# Side-chain swaps in a minibinder against a Pseudomonas chemotaxis protein

The target was a chemotaxis protein from Pseudomonas.

Target sequence: MKDATSAPLSTKTEEGVKVTFSGAALLAISDTKKSNSDIEESGLPDDVQQVLKMIREIKKQIAEKQAELAAVMADKTLSPEQARVKVNNLQSALAALNASLVTAQGSLSKAMKGLSGDDAMKAASLAMA

Starting binder: SLMRDQIIAFLDKMISKQKAAIASPKFSPVEPVEIYEKLQKDFIKFLKELKKEQEKEKKEENN

The predicted pose of the binder on its target:
């Protein structure tokens, strides 16, 4: 984990990873940690890895906003006005995330021009995972 | 390399379709997400076929 790139990751917000008796905190930390180790172990150039991590974060946020939208649509306790405001806010967030995703994919396309065929395959596979 | 160029071309085509969906006057941000998800599945399939082709070529060099 620490040996992959010799670059130390910040541990300030991750010090809770060592808390083994808090099941809720451990589960939340595990979900976040799983998503990027394959990128960090890929051997791809640092600029490519950063773009891949950005794409993943944007995709995660899109999925979260879609889930929140579905929850608002199913929530029978919301007034029509409350639901409308929440839907409008989530749709605005999704529009911004869609634009961000396209921008990040464009950055990936540019970064791929410097890669070998094998590295381009690896980068594309990671981007779509 | 030819493989890299094919991958970049597919990604650029995917980006172009996503941009068109975002610019649509229909104004449902869910629709561009659905289009992206379909394009992502197509890209994954393309990458798998490209990798199979690469592996087949390596086996044909077996003497």
């Amino acid at each position: 984990m620490k040996d992959a790139t010799s670059a130390p990751l910040s541990t300030k917000t991750e010090e809770g990873v060592k808390v083994t008796f808090s099941g809720a905190a451990l589960l939340a930390i595990s979900d976040t940690k799983k998503s990027n180790s394959d990128i960090e172990e890929s051997g791809l150039p640092d600029d490519v890895q950063q773009v891949l991590k950005m794409i993943r974060e944007i995709k995660k946020q899109i999925a979260e906003k879609q889930a929140e939208l579905a929850a608002v649509m199913a929530d029978k306790t919301l007034s029509p006005e409350q639901a409308r405001v929440k839907v409008n806010n989530l749709q605005s967030a999704l529009a911004a995330l869609n634009a961000s995703l396209v921008t990040a994919q464009g950055s990936l396309s540019k970064a791929m021009k410097g890669l070998s065929g094998d590295d381009a395959m690896k980068a594309a596979s990671l981007a779509m995972a | 390399s030819l493989m890299r160029d094919q991958i970049i071309a597919f990604l650029d085509k995917m980006i172009s379709k996503q941009k068109a969906a975002i610019a649509s006057p229909k104004f449902s941000p869910v629709e561009p997400v659905e289009i992206y998800e379909k394009l992502q599945k197509d890209f994954i399939k393309f990458l798998k076929e490209l990798k199979k082709e690469q592996e087949k070529e390596k086996k044909e060099e077996n003497n």

All structures and binding effects described here were computed, and none was measured.

## Round 1: L11F/I22M/V33I

In the binder's first helix, L11 lay against target L108 and S109, and I22 against N98. In its second helix, V33 touched target I62 and Q66. The modelled interface deteriorated, so the starting binder remained the working design. F11 additionally reached target Q105 and M112, but binder I7 lost M112 and I33 lost I62. The added bulk may have displaced neighbouring contacts.

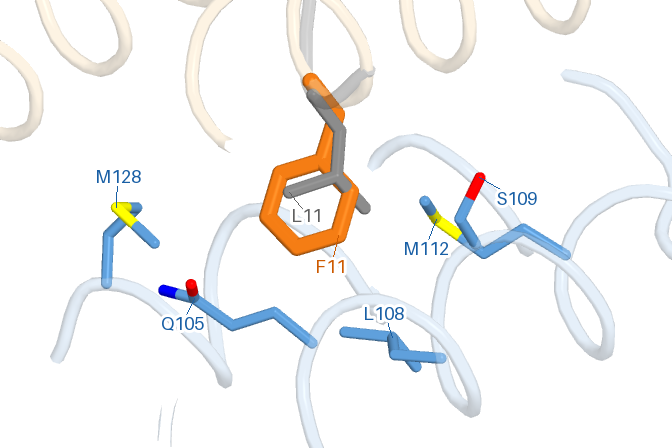
L11F near target Q105, L108, S109 and M112, with the old side chain gray, the new one orange and target residues blue. These views use one predicted model apiece and draw its polar contacts as dashes; the text counts only contacts that most of the models share.

## Round 2: R4M/E37T/Q40W

Binder R4 hydrogen-bonded to the backbone of target K113 and L115, E37 grazed Q66, and Q40 bonded to K59 while touching M128. Predicted affinity was much lower. M4 and W40 still packed against the target but formed no hydrogen bonds, and T37 had no stable contact. The lost polar anchoring probably contributed.

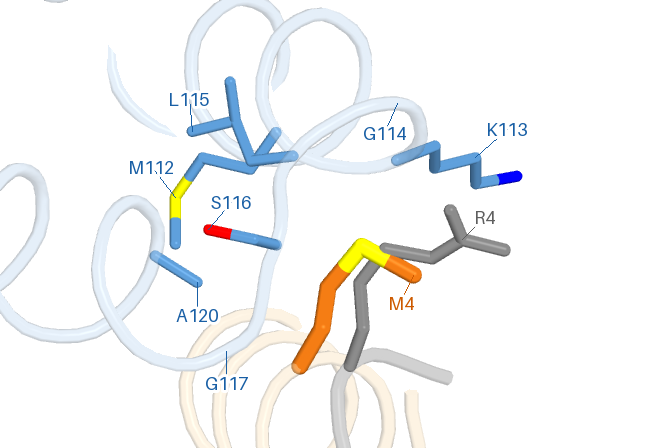
R4M beside target K113, L115 and A120.

## Round 3: R4T/I7L/I8N

Alongside binder R4, I7 contacted target M112, A120 and M121, and I8 contacted M112 and K113. The modelled interface deteriorated sharply. The variant could not be placed reliably, so its contacts were unknown. Shortening R4 while making I8 polar plausibly undermined this end of the first helix.

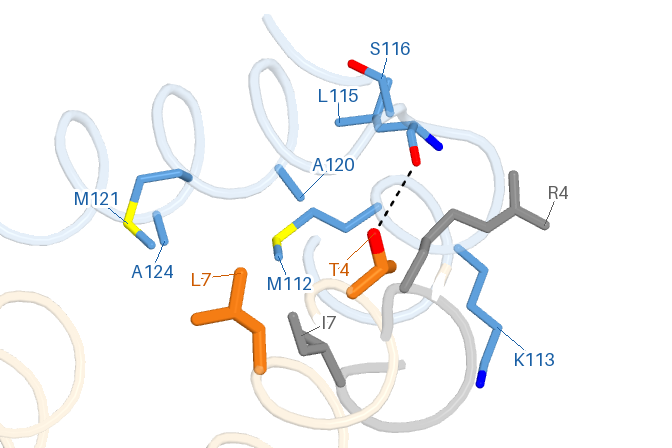
R4T and I7L near target M112, K113, L115, A120 and M121.

## Round 4: E37Q/Q54D/E55D

In the binder's second helix, E37 skimmed target Q66, Q54 hydrogen-bonded to D118, and E55 had no lasting partner. Predicted affinity was higher, and this variant became the working design. Q37 and D55 remained peripheral, while binder K58 gained a salt bridge to target D118. That pairing may have outweighed the repulsion from placing D54 near the same acidic residue.

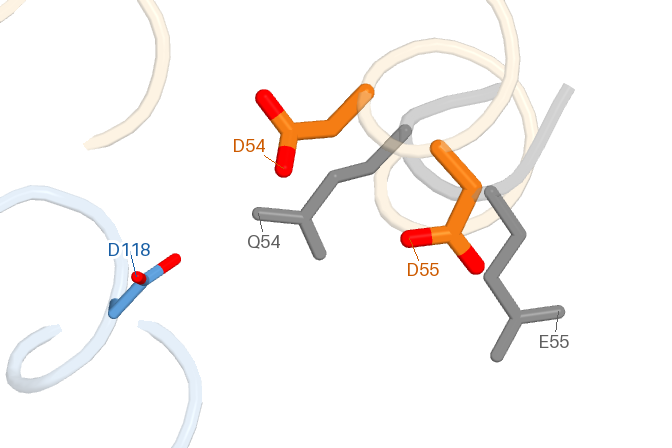
Q54D and E55D with target D118.

## Round 5: I15A/I44A

Binder I15 rested on target Q105, and I44 on M128. With both truncated, predicted affinity was far lower. The alanines scarcely reached the target, and binder M14 also lost M128, while K19 lost V102. Methyl groups were probably too small to fill these spaces.

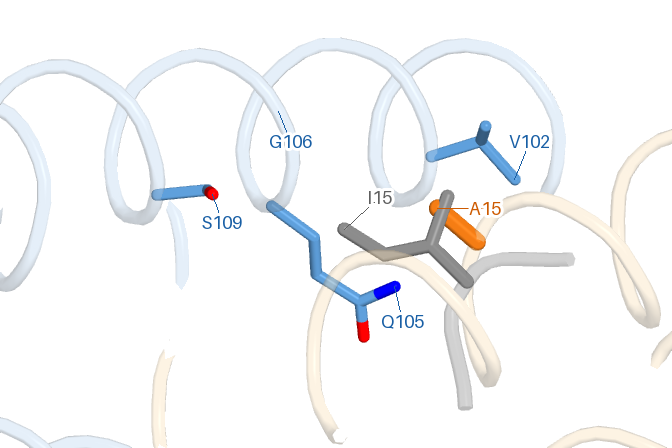
I15A facing target V102, Q105, G106 and S109.

## Round 6: I7Y/P29Y

Binder I7 occupied the target's M112/A120/M121 patch. P29, at the start of the second helix, touched target Q91, L94 and A95, and its backbone bonded to N98. The swaps caused a large deterioration of the modelled interface, leaving no trustworthy binding arrangement. Either site may have lacked room for tyrosine.

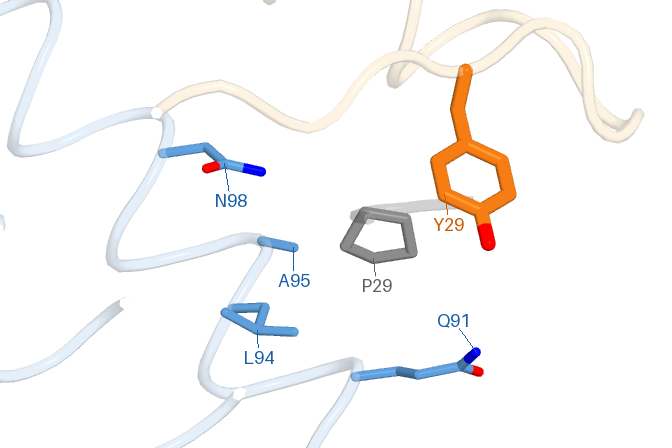
P29Y, overlaid on the working design's pose, near target Q91, L94, A95 and N98.

## Round 7: L11Y/S28W/Q37M

Binder L11 sat on target L108 and S109, whereas the loop residue S28 only brushed Q91, and Q37 brushed Q66. Predicted affinity was considerably lower. Y11 spread onto target Q105 and M112, but W28 and M37 added nothing, and binder M14 and P29 lost packing. As in round 1, a ring at position 11 may have crowded the interface.

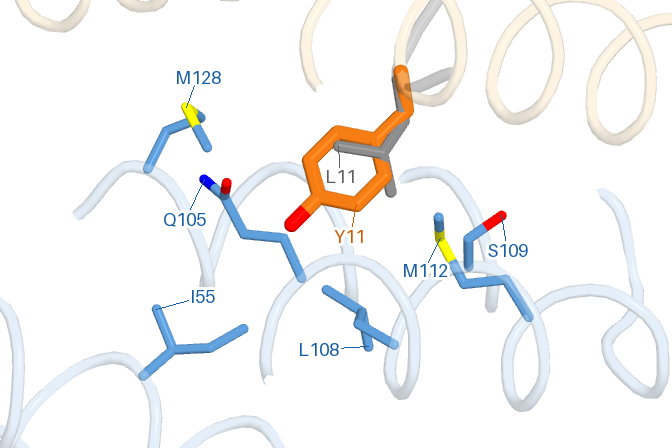
L11Y among target Q105, L108, S109, M112 and M128.

## Round 8: S28N/F43L/L50A

Binder S28 lay marginally against target Q91, while F43 packed with M128 and L50 with M121. The modelled interface deteriorated substantially. N28 and L43 kept the same partners, but A50 fell out of contact and the salt bridge from binder K58 to target D118 disappeared. The smaller side chains may have loosened the second helix, despite new contacts elsewhere.

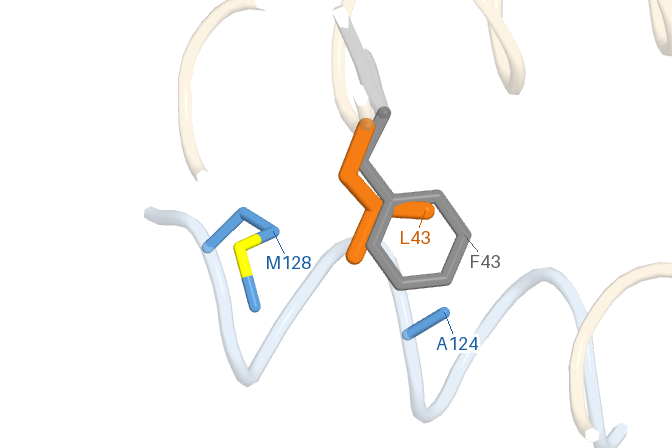
F43L beside target A124 and M128.

## Round 9: R4I/D12W/S28Y

Binder R4 bonded to the target backbone at K113 and L115, D12 bonded to S109, and S28 grazed Q91. Much lower affinity was predicted. I4 offered only packing, W12 found no stable partner, and Y28 stayed marginal. Binder P29 also lost its bond to target N98. Although Q40 regained a bond to target K59, the net loss of hydrogen bonds was a likely cause.

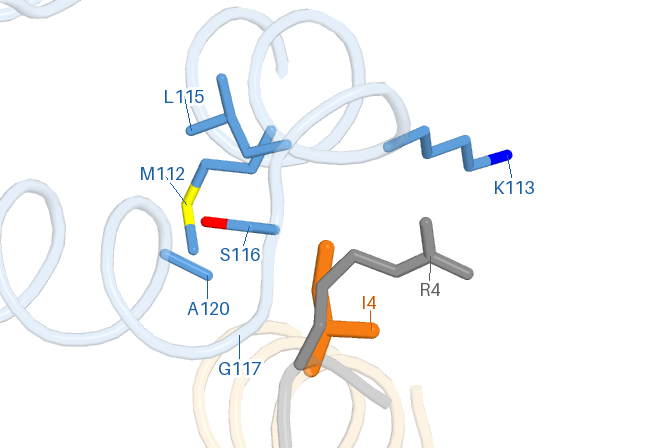
R4I near target K113, L115 and A120.

## Round 10: M3T/R4W

Binder M3 covered target G117 and M121, next to the backbone bonds made by R4. The modelled interface deteriorated severely, and the binder's position became too uncertain to assign contacts. Threonine may have been too short to replace methionine, and tryptophan poorly shaped for arginine's site.

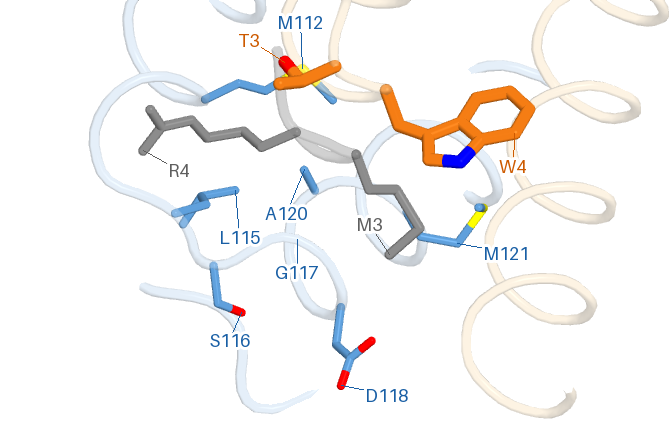
R4W and M3T, overlaid on the working design's pose, near target L115, G117, A120 and M121.

## Round 11: S1E/I8D

At the binder's N-terminus, S1 lightly touched target G117, while I8 packed with M112 and K113. Predicted affinity ended up far lower. E1 gained a bond to the G117 backbone, but D8 hardly met its partners, and binder R4 and I7 lost some packing. Like asparagine in round 3, aspartate probably suited this nonpolar surface poorly, even with target K113 nearby.

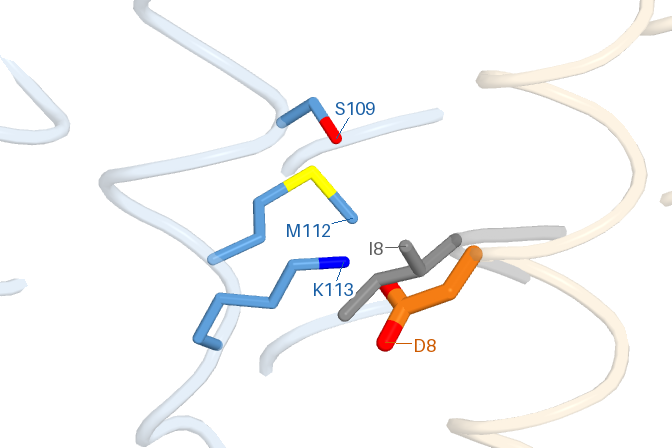
I8D opposite target S109, M112 and K113.

## Round 12: P32Q/Q40V

Binder P32 made only glancing contact with target N98, and Q40 touched M128 and bonded to its backbone. The modelled interface improved, and these swaps were carried into the working design. Q32 hydrogen-bonded to target N98, the binder's V30 backbone bonded to Q91, and V40 retained packing with M128. These gains apparently outweighed the loss of the Q40 bond and of binder contacts with target K59 and Q66.

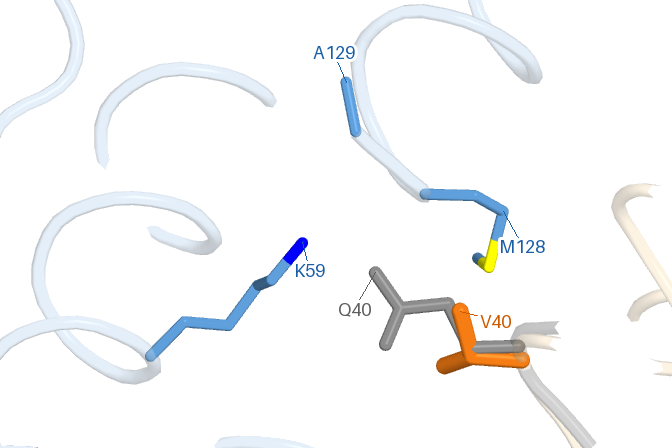
Q40V with target K59, M128 and A129.

## Round 13: M3F/L47V

Binder M3 and L47 both contacted target M121, with M3 also reaching G117 and L47 reaching A124. Predicted affinity was lower. F3 kept only M121, V47 barely reached the surface, and binder L50 lost M121. Poorer coverage of this hydrophobic patch was a plausible explanation.

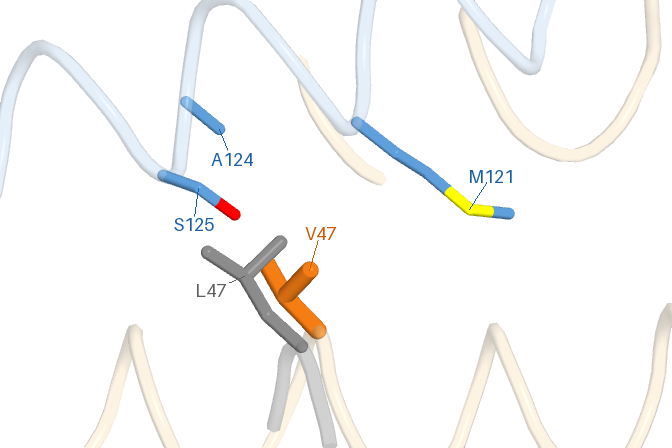
L47V facing target M121, A124 and S125.

## Round 14: R4Y/V30L

Binder R4 held the target backbone at K113 and L115, and V30 bonded through its own backbone to Q91. Predicted affinity was essentially unchanged, and neither swap was retained. Y4 bonded to the backbone of target M112, while L30 kept the Q91 bond and added packing with L69 and L94. Tyrosine may have preserved arginine's anchoring role, or L30 may have masked a loss.

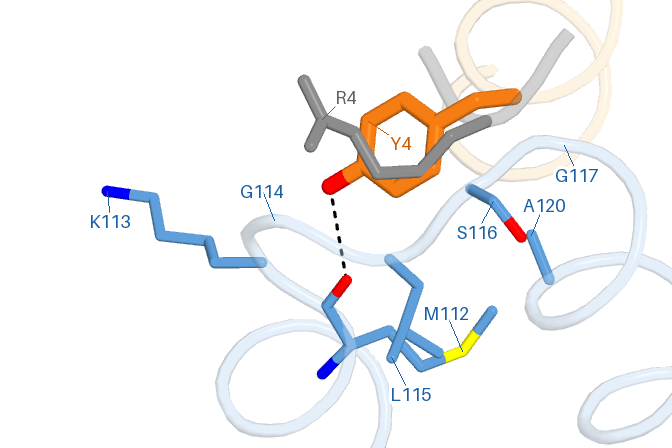
R4Y beside target M112, K113, L115 and A120.

## Round 15: Q32P/Q37E

These swaps restored starting residues where binder Q32 bonded to target N98 and Q37 skimmed Q66. The modelled interface deteriorated. P32 could not maintain the N98 bond, and binder V30 lost its bond to Q91. Because position 37 stayed peripheral, Q32 seemed the likelier contributor, although it was never changed alone.

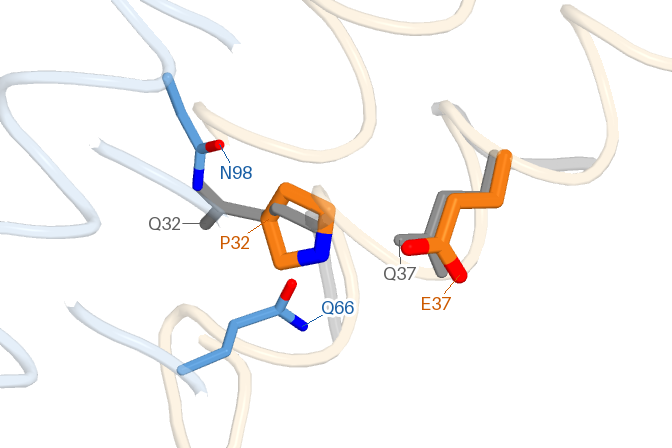
Q32P and Q37E with target N98 and Q66.

## Round 16: I15M/L50T

Binder I15 lay on target Q105, and L50 on M121. The modelled interface held about level, and the working design was kept. M15 touched target Q105 and G106, and T50 still reached M121, though binder V30 lost its Q91 bond. Unlike the earlier alanines, both replacements appeared large enough to maintain packing.

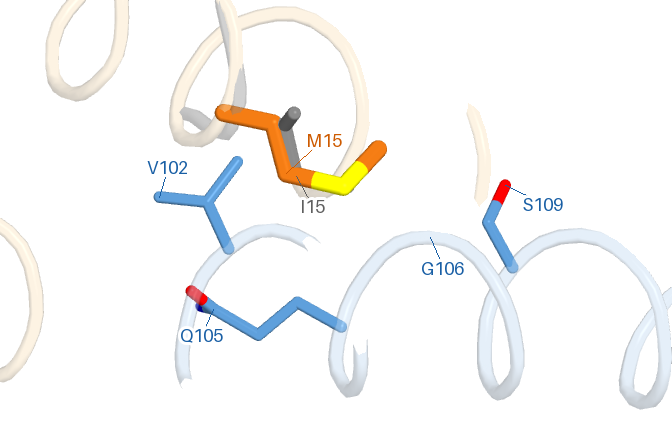
I15M near target V102, Q105, G106 and S109.

## The resulting design

The best design came from round 12 and carried P32Q/E37Q/Q40V/Q54D/E55D. Its complex was modelled with confidence, and its predicted affinity was much higher than the starting binder's.

Final binder: SLMRDQIIAFLDKMISKQKAAIASPKFSPVEQVEIYQKLVKDFIKFLKELKKEDDKEKKEENN

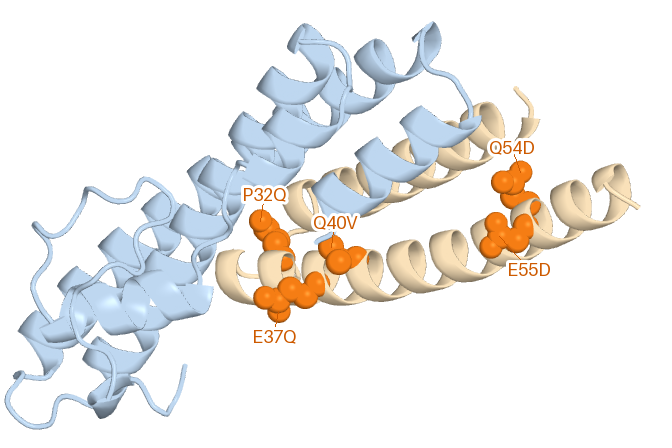
The final complex, with the target pale blue, the binder pale orange and side chains that differ from the start as orange spheres.

## What the predictions favored

Since swaps were always combined, preferences at single positions remained inferences. The predictions favored hydrophobic coverage of target L108, M112, A120, M121, A124 and M128, supplied by binder M3, I7, I8, L11, M14, V40, F43, I44, L47 and L50. Isoleucine or methionine at binder position 15 suited target Q105, and compact P29 suited the surface around L94 and A95.

Around this packing, the predictions favored a donor at binder position 4, arginine or possibly tyrosine, able to reach the target backbone at M112–L115. Other polar pairings in the best design joined binder D12 to target S109, Q18 to Q105, Q32 to N98 and K58 to D118.

Designs fared worse with purely nonpolar residues at binder position 4, aromatic rings at 3, 7, 11, 12, 29 or 40, short polar residues at 8, valine at 47, or alanine at 15, 44 or 50. The predictions thus favored preserving the close hydrophobic fit while adding polar partners at its edges.